The site on this archaeal integrase core domain protein posed a problem of mixed chemistry. Aromatic side chains lay on a mostly helical surface among lysines, arginines and glutamates, so a binder had to cover the rings while accommodating charges of both signs. None of the antibody Fv designs described here was made or assayed, and all structures and binding effects are predictions.

Target sequence: MRQDNLLCLKKRFKPLTTDSNHGLPIYPNLLKNTKITGLNQVWASDITYIQLQHEHIYLAVILDLFSRKCIGWELGRNMGSHLVMNALDKALESRWSESTRGIIHHSDQGIQYVSHDYVDCLKQHEILISMSRKGNPYDNAFAESFIKTLKVEKVYLNEYETFEDAYKNIWRFIEKVYNKKRLHSALDYRSPEQFEVEIALNTVA

Starting Fv: VH: QVQLQESGPGLVKPSETLSLTCSISGVSVSRNLNSWIRQSPGKGLEWIGYIFREDSTSYNPSLKSRLTISVDTSKNQFSLKITSVTAADTAVYYCASRRFLSGHDHVYWGQGTPVTVSS VL: EIVLTQSPATLSVSPGGRASLSCRASQSIEDFLSWYQQKPGQAPRLVIYGASDLATDISPRFSGSRSGTDFNLTISRMQSGDFAVYFCQQDYSSVYTFGQGTKLEIK

Predicted starting complex, target first:
Amino acid sequence: MRQDNLLCLKKRFKPLTTDSNHGLPIYPNLLKNTKITGLNQVWASDITYIQLQHEHIYLAVILDLFSRKCIGWELGRNMGSHLVMNALDKALESRWSESTRGIIHHSDQGIQYVSHDYVDCLKQHEILISMSRKGNPYDNAFAESFIKTLKVEKVYLNEYETFEDAYKNIWRFIEKVYNKKRLHSALDYRSPEQFEVEIALNTVA
Amino acid sequence: QVQLQESGPGLVKPSETLSLTCSISGVSVSRNLNSWIRQSPGKGLEWIGYIFREDSTSYNPSLKSRLTISVDTSKNQFSLKITSVTAADTAVYYCASRRFLSGHDHVYWGQGTPVTVSS
Amino acid sequence: EIVLTQSPATLSVSPGGRASLSCRASQSIEDFLSWYQQKPGQAPRLVIYGASDLATDISPRFSGSRSGTDFNLTISRMQSGDFAVYFCQQDYSSVYTFGQGTKLEIK
Repeated sequence: MRQDNLLCLKKRFKPLTTDSNHGLPIYPNLLKNTKITGLNQVWASDITYIQLQHEHIYLAVILDLFSRKCIGWELGRNMGSHLVMNALDKALESRWSESTRGIIHHSDQGIQYVSHDYVDCLKQHEILISMSRKGNPYDNAFAESFIKTLKVEKVYLNEYETFEDAYKNIWRFIEKVYNKKRLHSALDYRSPEQFEVEIALNTVA
Repeated sequence: QVQLQESGPGLVKPSETLSLTCSISGVSVSRNLNSWIRQSPGKGLEWIGYIFREDSTSYNPSLKSRLTISVDTSKNQFSLKITSVTAADTAVYYCASRRFLSGHDHVYWGQGTPVTVSS
Repeated sequence: EIVLTQSPATLSVSPGGRASLSCRASQSIEDFLSWYQQKPGQAPRLVIYGASDLATDISPRFSGSRSGTDFNLTISRMQSGDFAVYFCQQDYSSVYTFGQGTKLEIK
């Protein structure tokens, strides 16, 4: 297997995935007064790293907090704004047939989530911006729980050599295993996809 | 709407270089896994190779020494070159672009372009 | 190299009947197997991906299954548009391969 020509040597320590000391405007936490009663009410976002054989790569995720479904994600070699923008684009494509007005997008205060491009995109879709308090991981616990599940069930059990290898395996885990088959007690032992399908059928019926 | 279209000469002389281009509309070439596949007359499909996100390539080992796949992001195209062609390279050539979508795997195909290697 | 062996080479089925096509991998490829349909003069069309997942706009008369390294494509209630050549393909390795194909023809 060919190594990617973008491999770089990095020190063996955990990279920081959140930079909250950027000086850009931040947004209040809107979740304290929000009861989640349906799809597309609150989306939670987070970024993590994934260790390859010779480099770290980065995963951005967006979850619908009602169904626990991962509705957007992106894998990249850089933690630039494009990483989170691409994940957001995928979430918007996933929900293309529904209004985005009034959705609360919740994240930490990382520089990616306050970038002009990201904020402008959210505002164009009438999505409300919510952020965890600085240094308070409890406020974004659902996205962190998803990332922990992915790392324990897929990433730690496998050793990926290349970006393509990691990409196809993480895609398979998120789309075919987690969304389709992973049962959640909070969803009455249904998978995120089962739960969303049953909501749609019960609404029509 | 995503569309792929192969282009290039339909007739190539033996020992020369086969050169094809796939033009993509509706999606960025730089975001997808972009492949070349060929089919000799009356035969099955043969995978030639791919380029993923412009920086990762994989080639069919039987063709690797003669094979180059590359991307031109400014034109939203990717291309195939096979050097030192013989009659065995006569086939219909397809380009395909694989987009990893939420909930499903989707592959867009070109219509195919016939290439004949003949003197 | 991962070799995919399809059987039978040709399968004759009456309209309304049921077809079962086999693809065997030379090693474990997990669920990284797709099925493609190809009609004369056309590009292949994805039917099944991930061993058993139905592709977009494909009739649920098509189903895929896996037992170890053995994969099957089943088509129930055969219609005229289902008679074609079917190929399996693996993407487990970075070097992708196709099976040699099964021609499904009218009996």

Numbering runs sequentially along each chain and follows no antibody scheme. Binder residues are marked heavy or light, and all others belong to the target.

In the starting model, heavy CDR-H2 lay against F163, E164 and Y167, while CDR-H3 covered Y167 and W171. The light chain offered acidic side chains to R172, K176 and K180, and its CDR-L3 backbone met K168. Each trial was built on and compared with the template, the best design up to that point.

Trial 1 combined heavy R53A with light S94I, and the predicted takeaway was that binding deteriorated. From CDR-H2, heavy R53 had formed a salt bridge with E74, hydrogen-bonded to Y167 and the L75 backbone, and rested against F163 and Y167. Alanine kept only the F163 contact. Light position 94 merely grazed E164 and K168 with either side chain. The missing arginine was the likelier cause, despite its unfavorable closeness to K90, although the mutations were not separated. Neither was kept.

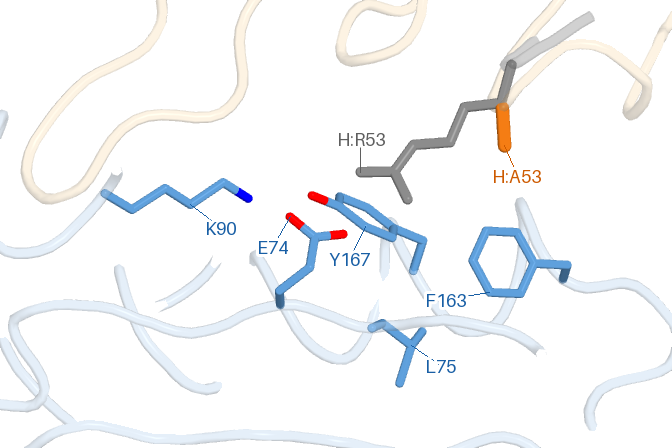
Heavy R53A with target E74, L75, K90, F163 and Y167; in the close-ups the old side chain is gray, the new one orange and the target's residues blue. In every panel, a dashed line is a polar contact in that particular model; the text counts only contacts that most of the models share.

Trial 2 introduced heavy S56E and heavy H104E, with a predicted effect that was favorable for binding. Heavy S56 in CDR-H2 had scarcely reached R77. The longer glutamate formed a salt bridge with it, lay against F163 and hydrogen-bonded to the backbone of F163 and E164. A carboxylate plausibly suited this spot, where a positive side chain sat near backbone at the start of a helix. Heavy position 104 only brushed W171 before and after.

Nearby, heavy S102 gained a hydrogen bond to E175, and the backbone bond to K176 passed from light G50 to heavy G103. The contacts pointed to heavy S56E without isolating it, and both mutations entered the template.

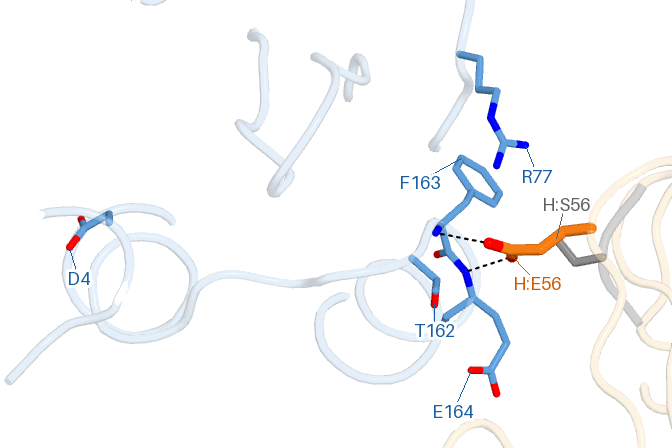
Heavy S56E with target D4, R77, T162, F163 and E164.

Trial 3 paired heavy E56Y with heavy F100I, which left the template as the far better predicted binder. Heavy E56 had engaged R77 and the neighboring backbone, while heavy F100 in CDR-H3 had packed against Y167, K168 and W171. The variant could not be placed reliably on the target, so its contacts were unknown. Losing the charge, the aromatic ring or both could have been responsible, and the pair was dropped.

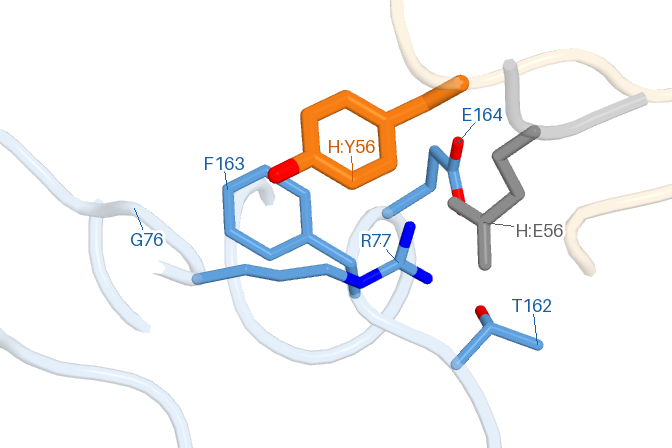
Heavy E56Y with target G76, R77, T162, F163 and E164.

Trial 4 made a single mutation, heavy S102D, and the modelled outcome for binding was essentially no change. The serine's hydrogen bond to E175 gave way to an aspartate close to that like charge, and heavy D105 lost its packing on W171. Meanwhile, light S94 gained hydrogen bonds to T162 and E164. These may have offset the losses, or this CDR-H3 side chain may have mattered little. The template kept serine.

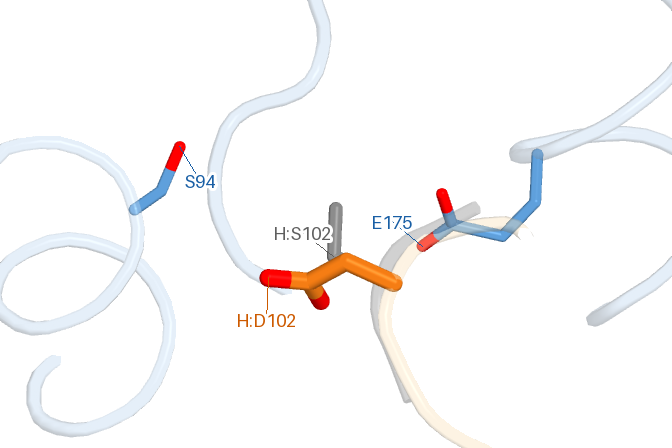
Heavy S102D with the target's S94 and E175.

Trial 5 was heavy G103T, for which binding was computed to be about unaltered. The glycine backbone had hydrogen-bonded to E175 and K176, and threonine retained the bond to K176. Heavy S102 also lost its bond to E175, and the salt bridges from light E30 to R172 and light D53 to K176 disappeared. The contacts did not explain why these losses cost so little. The mutation was not adopted.

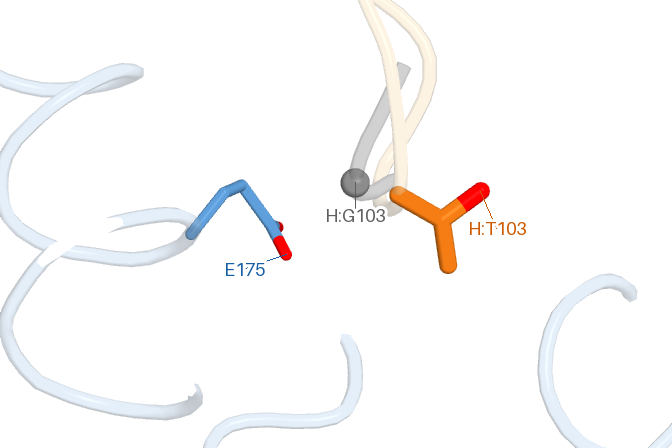
Heavy G103T with target E175.

In trial 6, where heavy F100V and heavy D105G were made, predicted affinity fell steeply. Both original CDR-H3 side chains had packed on W171, with the phenylalanine also covering Y167 and K168. No dependable binding position emerged for the variant. Valine and glycine would offer the tryptophan much less surface, and glycine might also loosen the loop. As in trial 3, a large decline accompanied replacement of heavy F100, but again a second mutation was present. The template stayed as it was.

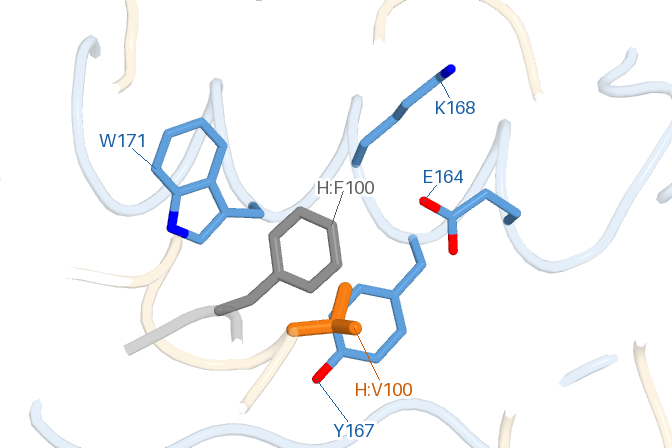
Heavy F100V with target E164, Y167, K168 and W171.

For trial 7, heavy G103T with heavy D105R, the predicted takeaway was that binding deteriorated sharply. The template had backbone bonds from heavy G103 to E175 and K176, and heavy D105 lay against W171. How the variant sat on the target was too uncertain to say. Since heavy G103T alone had been neutral on this same template, suspicion fell on heavy D105R or the combination. A long, positive side chain may have fitted poorly where the short acid had been. Both mutations were discarded.

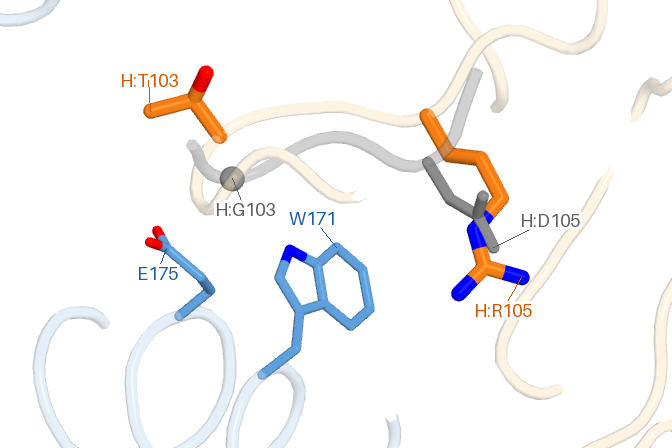
Heavy G103T and heavy D105R with target W171 and E175, the variant laid onto the earlier design's pose.

Trial 8 brought in heavy L101G and light Y92H, and the modelled effect on binding was favorable. Heavy position 101 hydrogen-bonded to W171 through its backbone before and after, and light position 92 in CDR-L3 did likewise with K168. Neither interaction needed the original side chain. Less bulk might have let the loops settle more easily, but the contacts showed no gain to account for the result, and heavy S102 lost its bond to E175. The mutations were carried forward together.

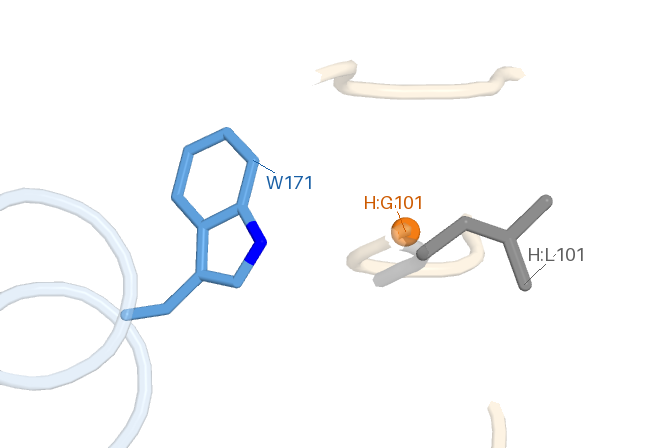
Heavy L101G with target W171.

Trial 9, light D53Y, roughly matched the template as a predicted binder. The aspartate in CDR-L2 had both packed against K176 and formed a salt bridge with it, whereas tyrosine kept only the packing. Exposed ion pairs compete with water and often contribute little, which would fit the tolerance for losing this one here and in trial 5. The aspartate remained.

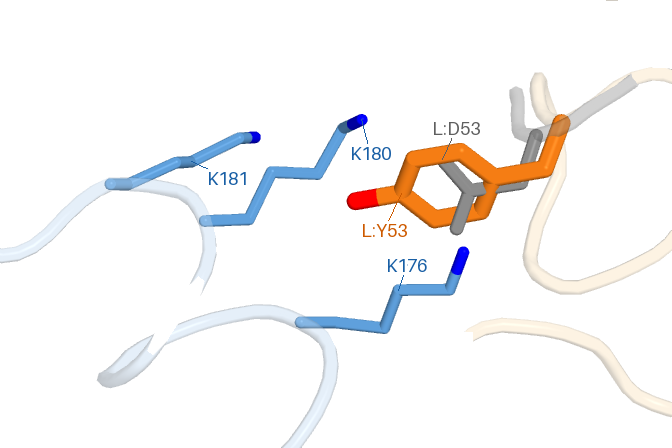
Light D53Y with target K176, K180 and K181.

Trial 10 changed the binder by heavy S102D and heavy G103I, and the computed outcome was a large decline in binding. Heavy S102 had been in only marginal contact with E175, but the heavy G103 backbone had bonded to E175 and K176. Neither new residue held a consistent contact with the target. Hydrogen bonds appeared from heavy R31 to N86 and from light S94 to T162, evidently without compensating.

Heavy S102D had been neutral on the previous template, which suggested that isoleucine, or the pairing, displaced this stretch of CDR-H3. Branching alone was an unlikely explanation, since threonine had been tolerated at heavy position 103. Neither mutation was retained.

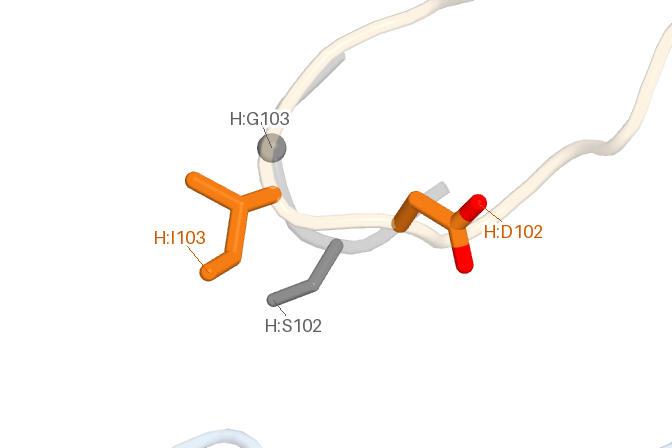
Heavy G103I and heavy S102D, with the old binder laid onto the new pose and no target residue close enough to be drawn.

Weaker binding was computed for trial 11, heavy E56A. The glutamate had paired with R77, bonded to the backbone of F163 and E164, and packed along T162, F163 and E164. Alanine was left with a glancing contact to R77. This single mutation showed that the side chain mattered in the model and supported a role for it in the gain of trial 2. Glutamate stayed in the template.

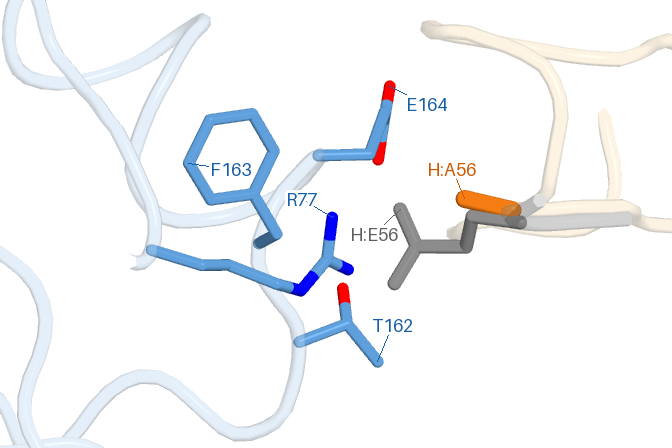
Heavy E56A with target R77, T162, F163 and E164.

Where light D91L was made, in trial 12, predicted affinity was preserved. This CDR-L3 position bonded to K168 through its backbone, and leucine did so just as aspartate had. The negative charge therefore seemed dispensable even beside a lysine. Heavy E56 stopped packing on E164 at no apparent cost, and the template was unchanged.

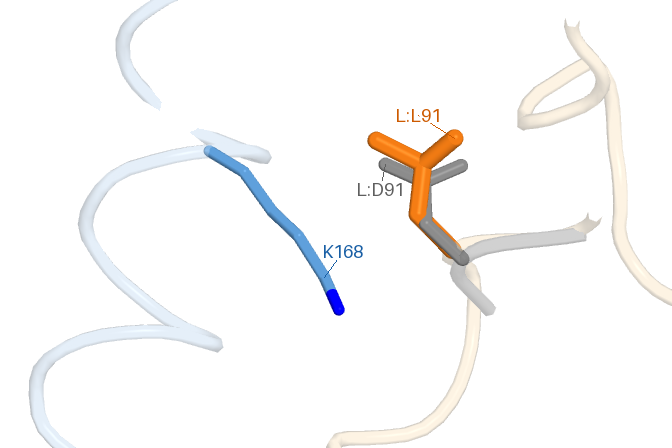
Light D91L with target K168.

The takeaway for trial 13, heavy E56T, was that predicted binding held steady. Threonine gave up the glutamate's salt bridge, backbone bonds and packing, but hydrogen-bonded to R77. Alanine and the original serine had both barely reached that arginine, so a real polar contact with R77 appeared to matter more than a formal charge. With no gain, threonine was not adopted.

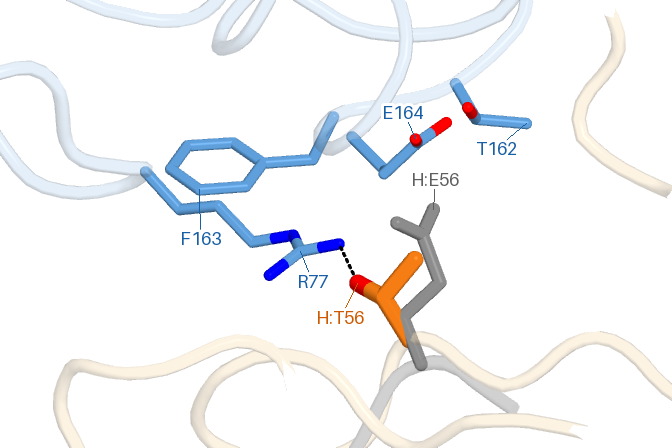
Heavy E56T with target R77, T162, F163 and E164.

Trial 14 joined heavy R31P to heavy G101A, and the predicted effect was neutral for binding. In CDR-H1, heavy R31 had formed a salt bridge with E74, while proline had no lasting contact. Alanine preserved the backbone bond from heavy position 101 to W171, and heavy S102 regained its bond to E175. Unless the effects cancelled, this arginine was expendable and a methyl group fitted in place of the glycine. The template was kept.

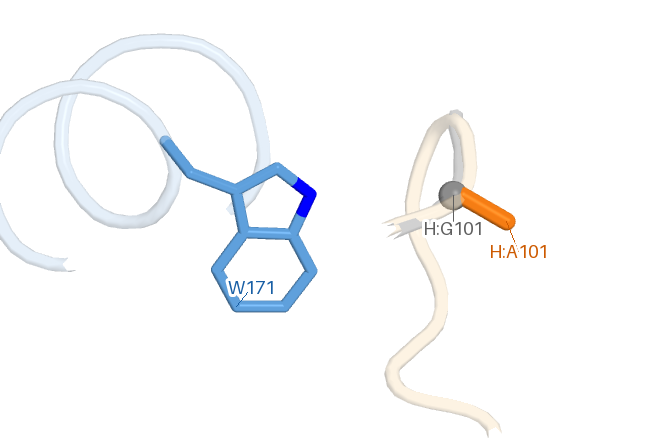
Heavy G101A with target W171.

Trial 15, heavy G101Y with heavy G103S, left the template far ahead in predicted binding. The backbone bond to W171, which leucine, glycine and alanine had all made from heavy position 101, dwindled to a faint contact with tyrosine. Heavy S103 kept the backbone bond to K176 and lost the one to E175, as threonine had done without penalty. This suggested that the tyrosine ring disturbed the fit at W171, although it was never tried alone. Neither mutation went forward.

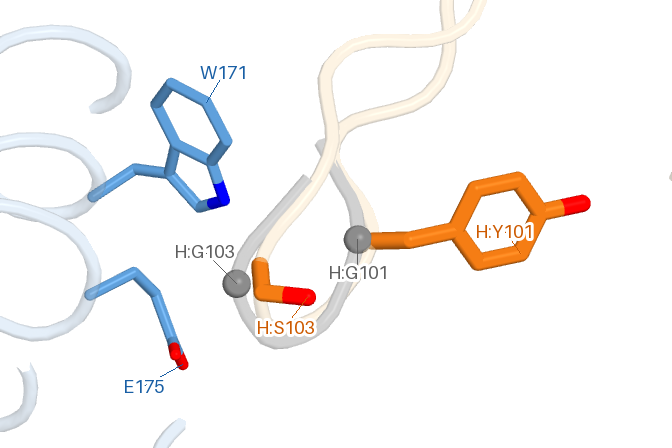
Heavy G103S and heavy G101Y with target W171 and E175.

In trial 16 the mutation was light S93G, and the predicted outcome was an improvement in binding. The CDR-L3 serine had only skimmed K168, whereas glycine made a backbone hydrogen bond to it. Light H92 lost its own bond to K168, heavy E56 lost its packing on E164, and light S94 gained a hydrogen bond to T162. Glycine allows backbone angles that other residues resist, and it may have let the loop meet the lysine in a better arrangement. The mutation joined the template.

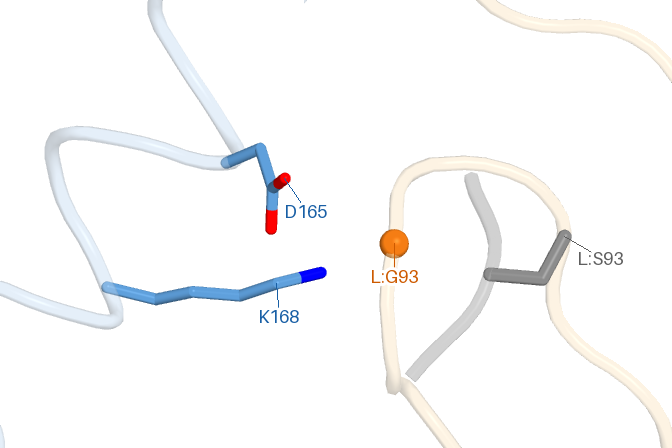
Light S93G with target D165 and K168.

That design was the best overall, carrying heavy S56E, heavy L101G, heavy H104E, light Y92H and light S93G. It was predicted to bind far better than the starting Fv, with a confidently modelled interface.

Final Fv: VH: QVQLQESGPGLVKPSETLSLTCSISGVSVSRNLNSWIRQSPGKGLEWIGYIFREDETSYNPSLKSRLTISVDTSKNQFSLKITSVTAADTAVYYCASRRFGSGEDHVYWGQGTPVTVSS VL: EIVLTQSPATLSVSPGGRASLSCRASQSIEDFLSWYQQKPGQAPRLVIYGASDLATDISPRFSGSRSGTDFNLTISRMQSGDFAVYFCQQDHGSVYTFGQGTKLEIK

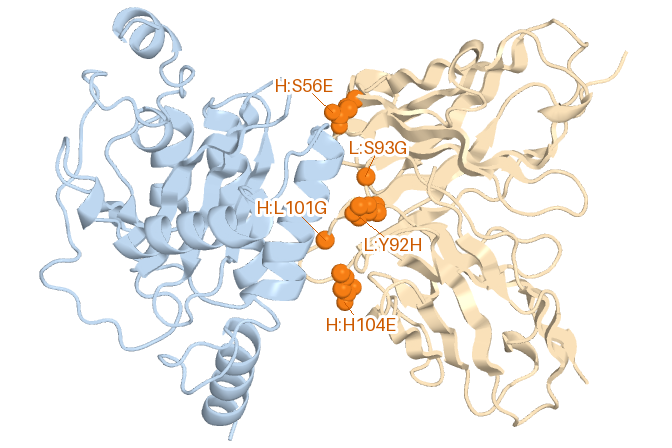
The whole final complex, with the target in pale blue, the binder in pale orange and the side chains that differ from the start as orange spheres.

Taken together, the predictions favored covering the target's aromatic patch and meeting the polar groups around it. Heavy F52 and heavy R53 lay over F163 and Y167, with the arginine also reaching E74, while heavy F100 and heavy D105 packed on W171. Heavy position 56 did best with a side chain that engaged R77, either glutamate or threonine. Heavy Y50 and light Y96 hydrogen-bonded to E164, and light D31 and light F32 met R172, though none of these was varied.

Elsewhere the models favored backbone contacts, with glycine or alanine at heavy 101 beside W171, glycine or threonine at heavy 103 near K176, and glycine at light 93 against K168. The charges at heavy 31, light 53 and light 91 appeared optional. The predictions argued against alanine at heavy 56. On the less certain evidence of paired mutations, they also argued against trimming heavy R53 or heavy F100, replacing heavy D105 with glycine or arginine, and placing tyrosine at heavy 101 or isoleucine at heavy 103.